Fitting a nanobody to a Dabb family protein

How can a binder grip a surface where greasy and charged side chains lie side by side? The site on this Dabb family protein from Eubacteriales, formed mostly by helices and a strand, mixes valine, leucine, proline and phenylalanine with arginine, lysine and glutamate. Covering the first group is generally favorable, while burying the second without polar partners is costly. The binder is a nanobody of 123 residues, with binding loops CDR1, CDR2 and CDR3. All structures and outcomes here are computed predictions, with no experiment behind them.

Target sequence: MMITHVVFFKMKSEALGKTGNENAQELAEKFQKISEKIPGVISTETGHNYNREERFYDMCLNQKFESKEALEKYLVHPLHLKVREFVFQVIDHRIVVDYEFH

Starting nanobody: QVQLVETGGGLVQAGGSLRLSCAASGSTSRIFVMGWFRQAPGKEREFVATIAVRTGVTYYADSVKGRFTISRDNGKNMVYLQMHSLKPEDTAIYYCAAFLDFSDDSDGPYAYWGQGTQVTVSS

Predicted starting complex, target first:
């Protein structure tokens, strides 16, 4: 069973001397980059919300993994831990859905 | 509220061995990864080795693979780095790190660092 891992991010309006939009773009690039290096990641798609009202989340990460084990290894991978540190500096909130697919 | 204390650093000749230890105390139930990072003068802190608490999955930097072994004693909240075949380029301050799992509305911190222990490898 393959896994889809979906994350929605609400960005801080400003962090690390950059706007929320600039940080969202950098975050998307960081996820794309580590996905190329970590085994078991089938695909990584990022999307930026064109709706910019306060009630909307800012960005979506949609990733597919070969298995639950592949997702578990990804989450603890040192490259992901580094991106995770950036995430905590630049976001207000996130929500996550993981589901199996064929 | 996690405290990390490293021990075992010191001066060693090239080709030698050292064993670093890290004791975690405090609110340790949320720790999902522990590991070792190092920082040489004028360089960024870099990944050395990590171990996943639940699964025991390990990762190593390419520069240390085959020479270093990370292990954990679950009963004592201890993590170890066994270093063999040490090289002068391994000289650095070695830091223990603990990464905490997300709690839904938690505002962090999500990582804790020890004070570091110096490892010096002479040629």
């Amino acid at each position: 069973m393959m896994i889809t891992h979906v994350v929605f991010f609400k960005m801080k309006s400003e962090a690390l001397g950059k706007t929320g939009n600039e940080n969202a773009q950098e975050l998307a690039e960081k996820f794309q980059k580590i996905s190329e290096k970590i085994p078991g990641v089938i695909s990584t798609e990022t999307g930026h919300n064109y709706n910019r009202e306060e009630r909307f989340y800012d960005m979506c990460l949609n990733q597919k993994f070969e298995s639950k084990e592949a997702l578990e290894k990804y989450l603890v991978h040192p490259l992901h831990l580094k991106v995770r540190e950036f995430v905590f500096q630049v976001i207000d909130h996130r929500i996550v859905v993981d589901y199996e697919f064929h | 509220q996690v405290q990390l204390v490293e021990t075992g650093g010191g001066l060693v000749q090239a080709g030698g061995s050292l064993r670093l230890s890290c004791a975690a105390s405090g609110s340790t139930s949320r720790i999902f990864v522990m590991g070792w990072f190092r920082q040489a003068p004028g360089k960024e802190r870099e990944f050395v080795a990590t171990i996943a608490v639940r699964t025991g999955v390990t990762y190593y930097a390419d520069s240390v693979k085959g020479r270093f072994t990370i292990s954990r004693d679950n009963g004592k909240n201890m993590v170890y780095l066994q270093m063999h075949s040490l090289k002068p380029e391994d000289t650095a301050i070695y830091y223990c790190a603990a990464f905490l799992d997300f709690s839904d509305d938690s505002d962090g911190p999500y990582a804790y660092w020890g004070q570091g222990t110096q490892v010096t490898v002479s040629s």

Numbering runs sequentially along each chain and follows no antibody scheme. Every residue named from 72 to 94 belongs to the target, and all others to the nanobody. Each variant is built from and compared with the current lead, initially the starting design.

1. What happens with Thr50→Asn and Tyr59→Ala in CDR2, plus Leu100→Arg in CDR3? Predicted binding is essentially unchanged, so the starting design stays. Ala59 gives up the tyrosine's hydrogen bond to the target's Lys73 backbone and its cover of His77 and Pro78, while Arg100 loses the backbone bond to Arg84. Asn50, however, bonds to the Val76 backbone, and Asp101 pairs with Arg84. Gains and losses may cancel.

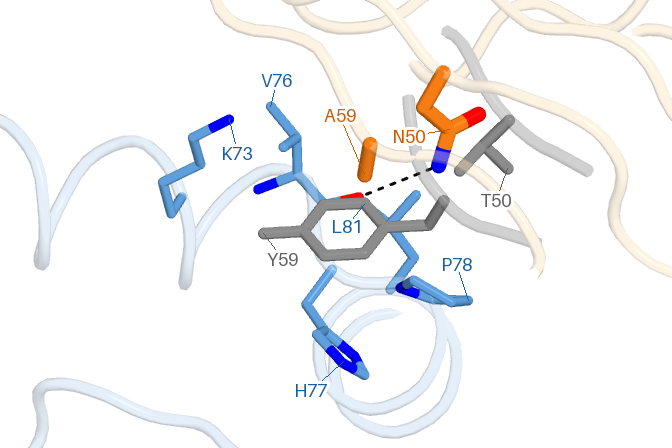
Tyr59→Ala and Thr50→Asn near the target's Lys73, Val76, His77 and Pro78, with old side chains gray, new ones orange and target residues blue. Dashes in these pictures mark polar contacts in a single prediction; the text follows the consensus of the predictions, so the two can differ.

2. How do Ala52→Pro and Tyr59→His in CDR2 fare alongside Tyr110→Phe in CDR3? Predicted binding is much weaker. The original residues touch the target's Val76, Pro78 and Phe88, among others, but the variant cannot be placed reliably, so there are no new contacts to interpret. Proline might distort CDR2, though that is conjecture.

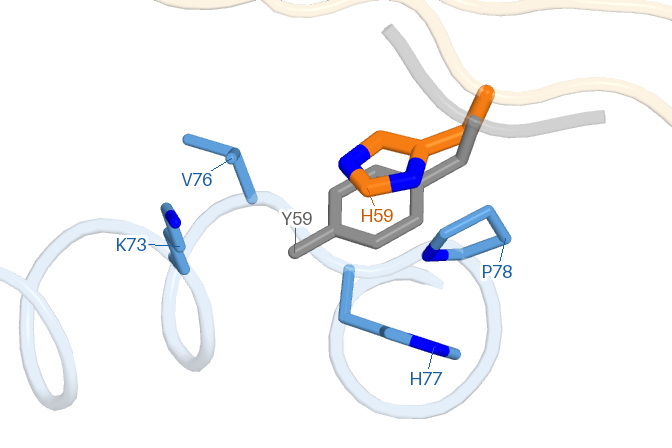
Tyr59→His beside the target's Lys73, Val76, His77 and Pro78.

3. What follows from Leu100→Ile, Asp101→Glu and Gly108→Glu, all in CDR3? Predicted binding is stronger, and this variant becomes the current lead. Ile100 trades a backbone bond to the target's Arg84 for nonpolar contact with Phe88. Where Asp101 only grazed Arg84, Glu101 forms salt bridges with Arg84 and Arg94, plausibly through its longer reach. Glu108 merely brushes Phe88. CDR2 also resettles, with Thr50 bonding to the Val76 backbone and Tyr59 switching its bond from Lys73 to His77.

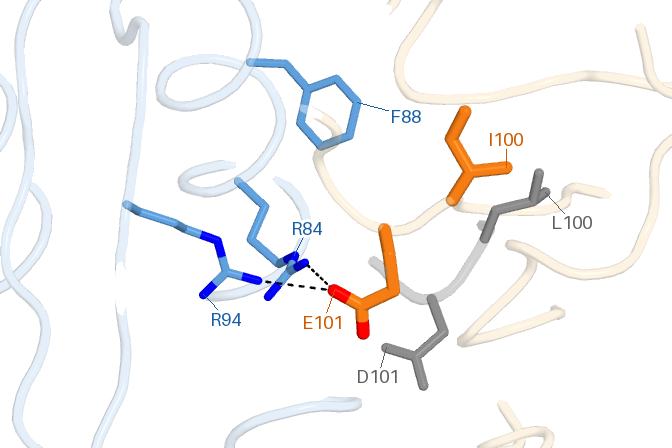
Asp101→Glu and Leu100→Ile with the target's Arg84, Phe88 and Arg94.

4. What do the CDR3 mutations Phe102→Ile and Tyr110→Asn do? They give weaker predicted binding. Ile102 keeps the target's Phe88 and touches Arg94, but leaves Ile91 and Asp92. Asn110 bonds to Arg84 in place of the tyrosine's bond to the Leu81 backbone, and the Glu101 bridge to Arg84 disappears. A branched side chain may cover this patch less well than a flat ring.

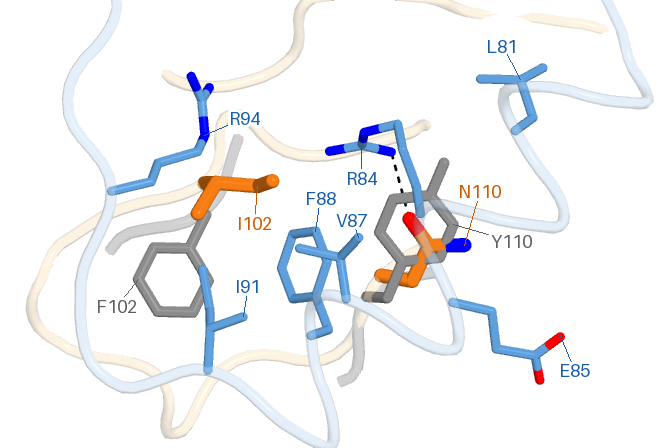
Phe102→Ile and Tyr110→Asn near the target's Leu81, Arg84, Phe88 and Ile91.

5. Where do Phe32→Met in CDR1, Thr58→Trp in CDR2 and Phe102→Met take the design? Predicted binding comes out weaker. Met32 lets go of the target's Leu81 and Arg84, and Met102 holds Phe88 and Ile91 but not Asp92. Asp104 also loses its hydrogen bond to His93. Trp58 preserves the backbone bond to Lys73, so suspicion falls on replacing rigid rings with flexible chains.

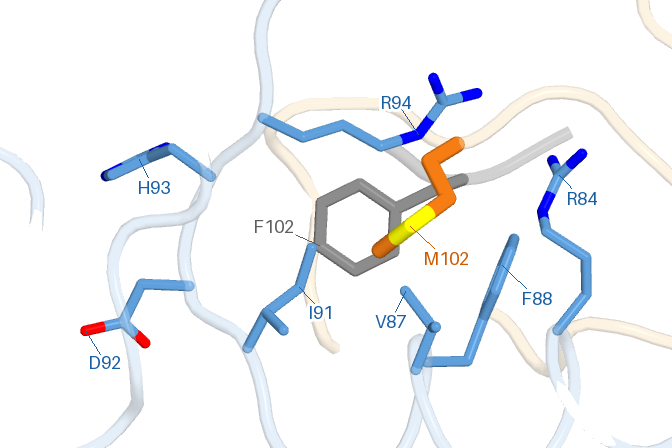
Phe102→Met among the target's Phe88, Ile91, Asp92 and His93.

6. How does CDR2 respond to Ala52→Trp with Tyr59→Thr? The variant's predicted binding is weaker. Alanine hardly reached the target's Val76, whereas Trp52 lies against Glu72, Leu75 and Val76. Thr59 touches Val76 but abandons His77 and Pro78, and Glu101 again parts from Arg84. The indole's added contact apparently fails to offset these losses, or its bulk contributes to them.

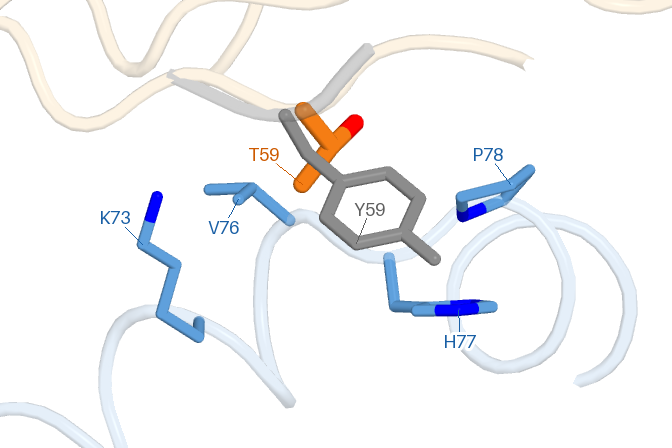
Tyr59→Thr next to the target's Val76, His77 and Pro78.

7. What is the effect of Phe32→Glu, Phe102→Lys and Glu108→Leu? Predicted binding weakens. Glu32 exchanges the ring's contact with the target's Leu81 and Arg84 for a salt bridge to Arg84. Lys102 retains only Phe88, Leu108 makes no lasting contact, and Asp104 loses its bond to His93. A positive charge probably suits position 102 poorly, with nonpolar Ile91 and positive Arg94 nearby.

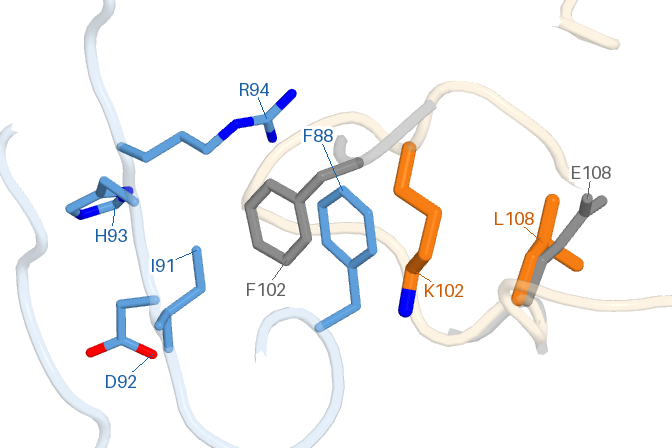
Phe102→Lys and Glu108→Leu near the target's Phe88, Ile91 and Arg94.

8. And if Phe32→Ile is combined with Glu101→Asp and Phe102→Pro? Predicted binding becomes much weaker. Ile32 just skims the target's Arg84, the shorter Asp101 pairs with Arg94 but no longer Arg84, and Pro102 touches Phe88 alone. Every mutation sheds contact, and proline may also bend CDR3, so the cost cannot be assigned to one.

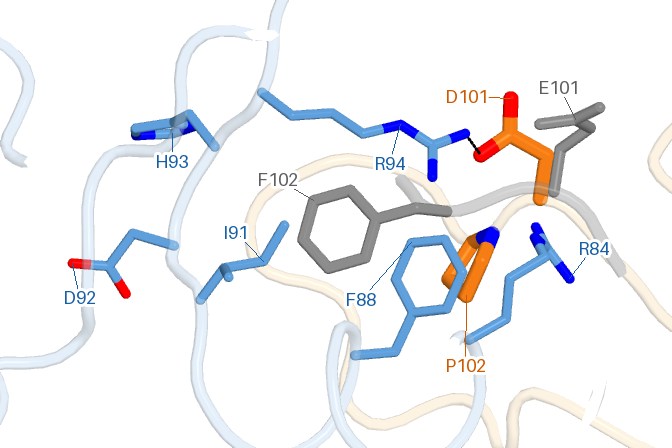
Phe102→Pro and Glu101→Asp facing the target's Arg84, Phe88, Ile91 and Arg94.

9. What comes of Thr50→Met in CDR2 with Phe99→His and Ile100→Trp in CDR3? The result is far weaker predicted binding. Met50 meets the target's Pro78 and Leu81 but cannot supply threonine's bond to the Val76 backbone. The more polar His99 nearly leaves Leu81, and Trp100 swaps Phe88 contact for a backbone bond to Arg84. Thr58 and Tyr59 lose their bonds to Lys73 and His77, respectively, and others form, suggesting that CDR2 shifts.

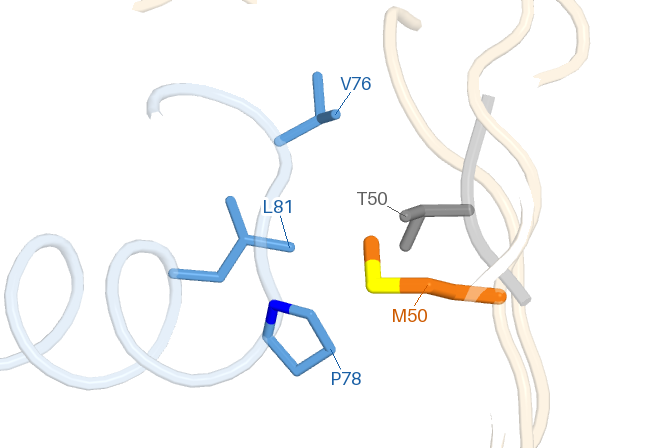
Thr50→Met beside the target's Val76, Pro78 and Leu81.

10. How about Arg30→Ser and Met34→Val in CDR1, together with Phe99→Tyr? Predicted binding strengthens, making this the current lead. Positions 30 and 34 have no stable target contact before or after, and Tyr99 rests on the target's Leu81 as phenylalanine did. Ile100 gains a backbone bond to Arg84, while Glu101 loses its bridge there and Phe32 and Val33 ease off Leu81. These contacts do not clearly explain the gain.

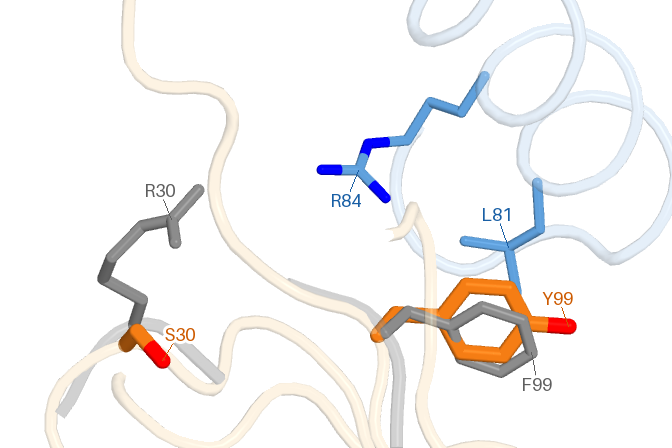
Phe99→Tyr and Arg30→Ser, with the target's Leu81 and Arg84.

11. What does Glu101→Asp do when paired with Phe102→Ile? Predicted binding is far weaker. In the current lead, Phe102 spans the target's Phe88 and the stretch from Ile91 to Arg94; isoleucine keeps only Phe88, and Asp104 loses its bond to His93. Asp101 forms a salt bridge with Arg94 where Glu101 had only faint contacts, which points to the missing ring as the likelier cause.

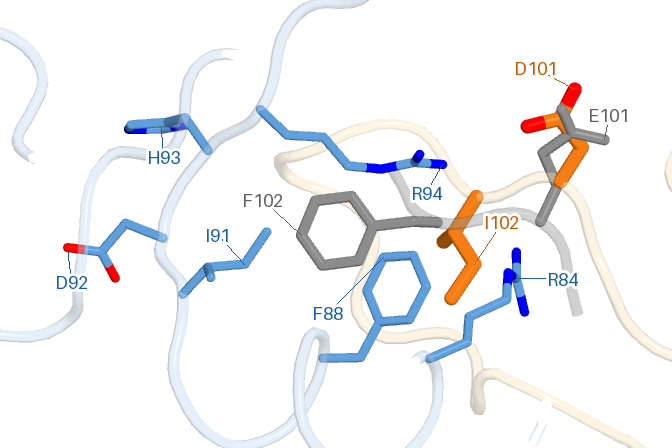
Phe102→Ile and Glu101→Asp near the target's Phe88, Ile91, His93 and Arg94.

12. How do Val33→Pro in CDR1 and Thr58→Gln in CDR2 turn out? They make predicted binding much weaker. Pro33 sits more closely on the target's Val76 and Leu81 than valine did, but Gln58 loses the backbone bond to Lys73. Since tryptophan kept that bond in variant 5, it does not require threonine, and its loss may reflect a shifted loop.

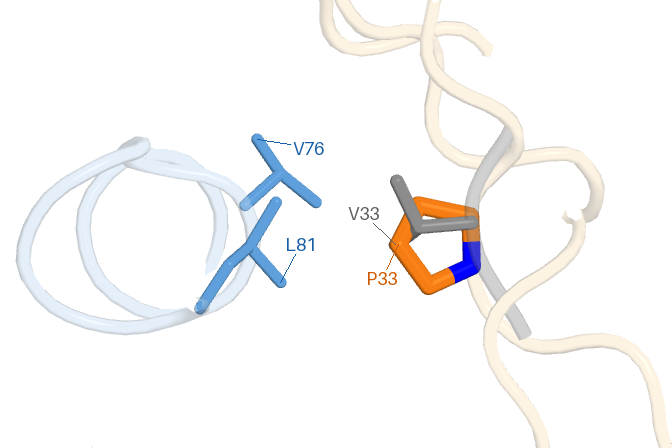
Val33→Pro beside the target's Val76 and Leu81.

13. What results from Ala52→Lys, Ile100→Glu and Glu101→Tyr? Predicted binding is much weaker here. Lys52 reaches the target's Val76 and forms a salt bridge with Glu72, Glu100 keeps the backbone bond to Arg84, and Tyr101 remains marginal, like the glutamate before it. The contacts leave the drop unexplained, though stripping water from the new charges could be costly.

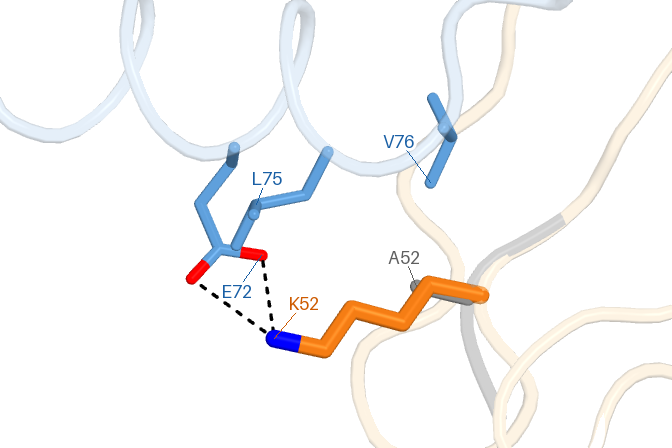
Ala52→Lys near the target's Glu72, Leu75 and Val76.

14. What happens when Ala52→Leu accompanies Tyr110→Ser? Stronger binding is predicted, and the variant takes over as the current lead. Leu52 fills space against the target's Glu72 and Val76 that alanine left open. Val33 and Thr50 close in on Val76, and Phe32 reaches Leu75. Ser110 gives up Glu85 but keeps Phe88. A snugger nonpolar fit around Val76 is a plausible reason, although the smaller residue at 110 may also help.

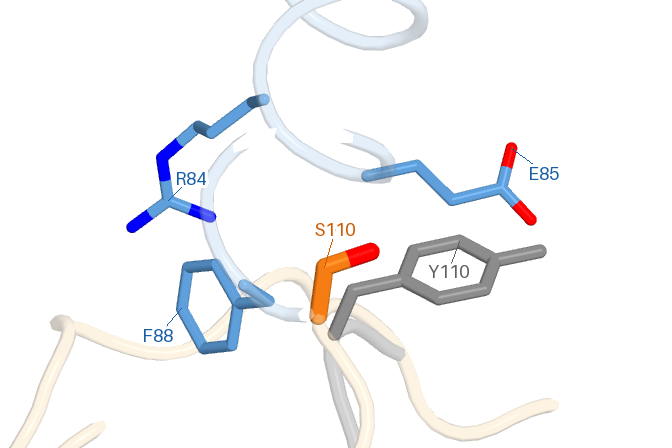
Tyr110→Ser with the target's Arg84, Glu85 and Phe88.

15. How does the design take Val33→Met, Thr58→Asp and Tyr59→Leu? Predicted binding is far weaker, and no trustworthy arrangement of the complex emerges. In the current lead these positions hold the target's Val76, Lys73, His77 and Pro78. Changing them together may unseat the nanobody from that stretch, but new contacts cannot be read.

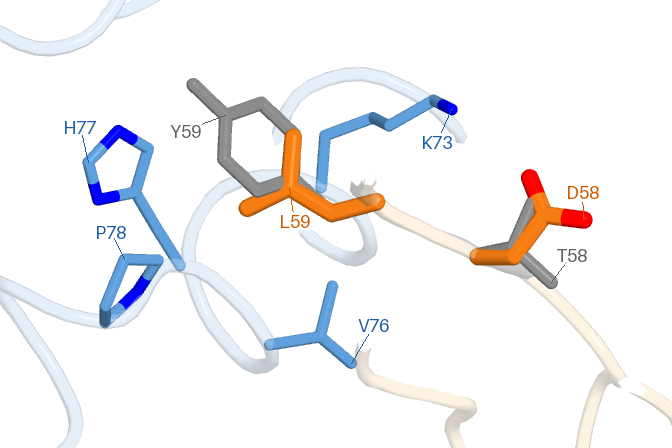
Tyr59→Leu and Thr58→Asp, laid onto the earlier design's pose, near the target's Lys73, His77 and Pro78.

16. What about Leu52→Asn with Ser110→His? This pair weakens predicted binding. Polar Asn52 leaves the target's Glu72 and scarcely meets Val76, while His110 keeps Phe88 and adds Glu85. The contacts that Phe32, Val33 and Thr50 gained in variant 14 all vanish, supporting the inference that leucine helps seat its neighbors.

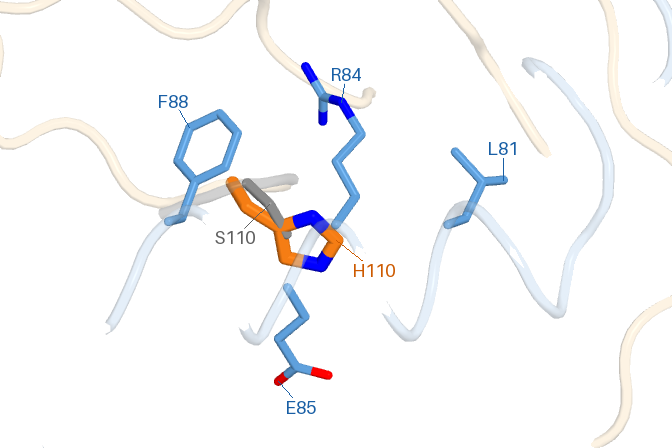
Ser110→His near the target's Arg84, Glu85 and Phe88.

17. How do Ile51→Ala in CDR2 and Tyr99→Leu perform? Predicted binding is weaker. Position 51 only brushes the target's Val76 either way, and Leu99 keeps Leu81 while adding Arg84. Ser110 gains a backbone bond to Arg84, but Thr50 loosens against Val76 and Ile100 slips off Phe88. The cost may be indirect, with the larger original side chains bracing their loops.

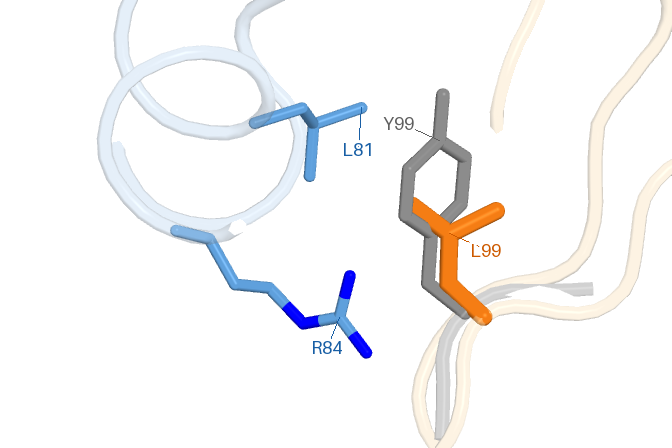
Tyr99→Leu beside the target's Leu81 and Arg84.

18. What do Ile51→Val, Tyr59→Glu and Ser110→Arg bring? Much weaker predicted binding follows. Glu59 forms a salt bridge with the target's Lys73 but loses Pro78 and the hydrogen bond to His77. Val51 and Arg110 make the same contacts as their predecessors, while Phe32, Thr50 and Ile100 pull back from Leu75, Val76 and Phe88, respectively. An exposed charge pair seems a poor exchange for this nonpolar contact.

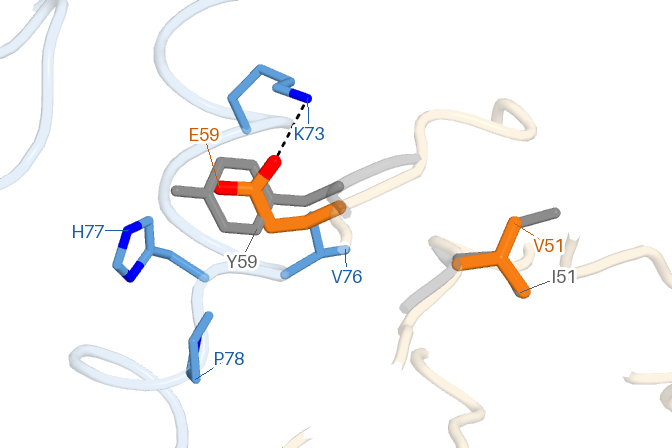
Tyr59→Glu and Ile51→Val near the target's Lys73, Val76, His77 and Pro78.

The best design is variant 14, which also carries the mutations of variants 3 and 10. Its predicted binding is far stronger than the starting design's, and its interface is modelled with confidence.

Final nanobody: QVQLVETGGGLVQAGGSLRLSCAASGSTSSIFVVGWFRQAPGKEREFVATILVRTGVTYYADSVKGRFTISRDNGKNMVYLQMHSLKPEDTAIYYCAAYIEFSDDSDEPSAYWGQGTQVTVSS

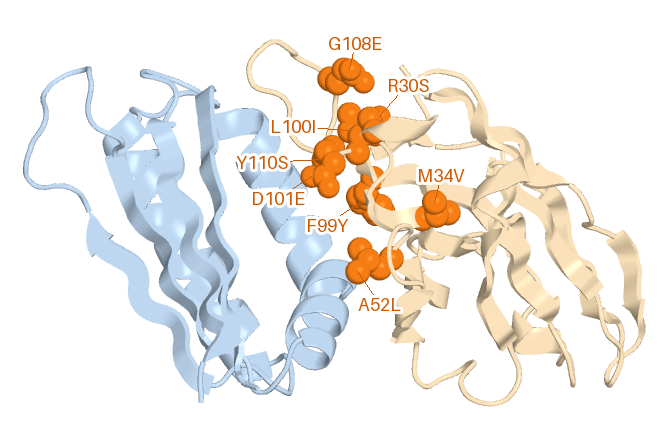
The final complex, with the target pale blue, the nanobody pale orange and side chains that differ from the start as orange spheres.

So what does this target want? Every variant combines mutations, so individual preferences remain inferences. Around the target's Val76, the predictions favor close, moderately sized side chains: Leu52, Val33 and Thr50, whose hydroxyl can bond to the backbone. Thr58 anchors the loop at Lys73 through its own backbone, while Tyr59 covers His77 and Pro78, with framework Phe47 also on Pro78. Alanine at 59 is tolerated once, alongside new bonds elsewhere, but every other replacement accompanies weaker predicted binding.

Farther along the site, the predictions favor aromatic Phe32 against Leu75 and Arg84, Tyr99 on Leu81, and Ile100 on Phe88 with its backbone bonded to Arg84. The most consistent preference is Phe102, whose ring stretches from Phe88 to Arg94. Beside it, acidic Glu101 and Asp104 pair with Arg94 and His93, and a small serine suffices at 110. The predictions argue against removing the rings at 32 and 102, putting proline in these loops, or trading nonpolar contact for a salt bridge, as new charge pairs at 32, 52 and 59 all come with weaker predicted binding.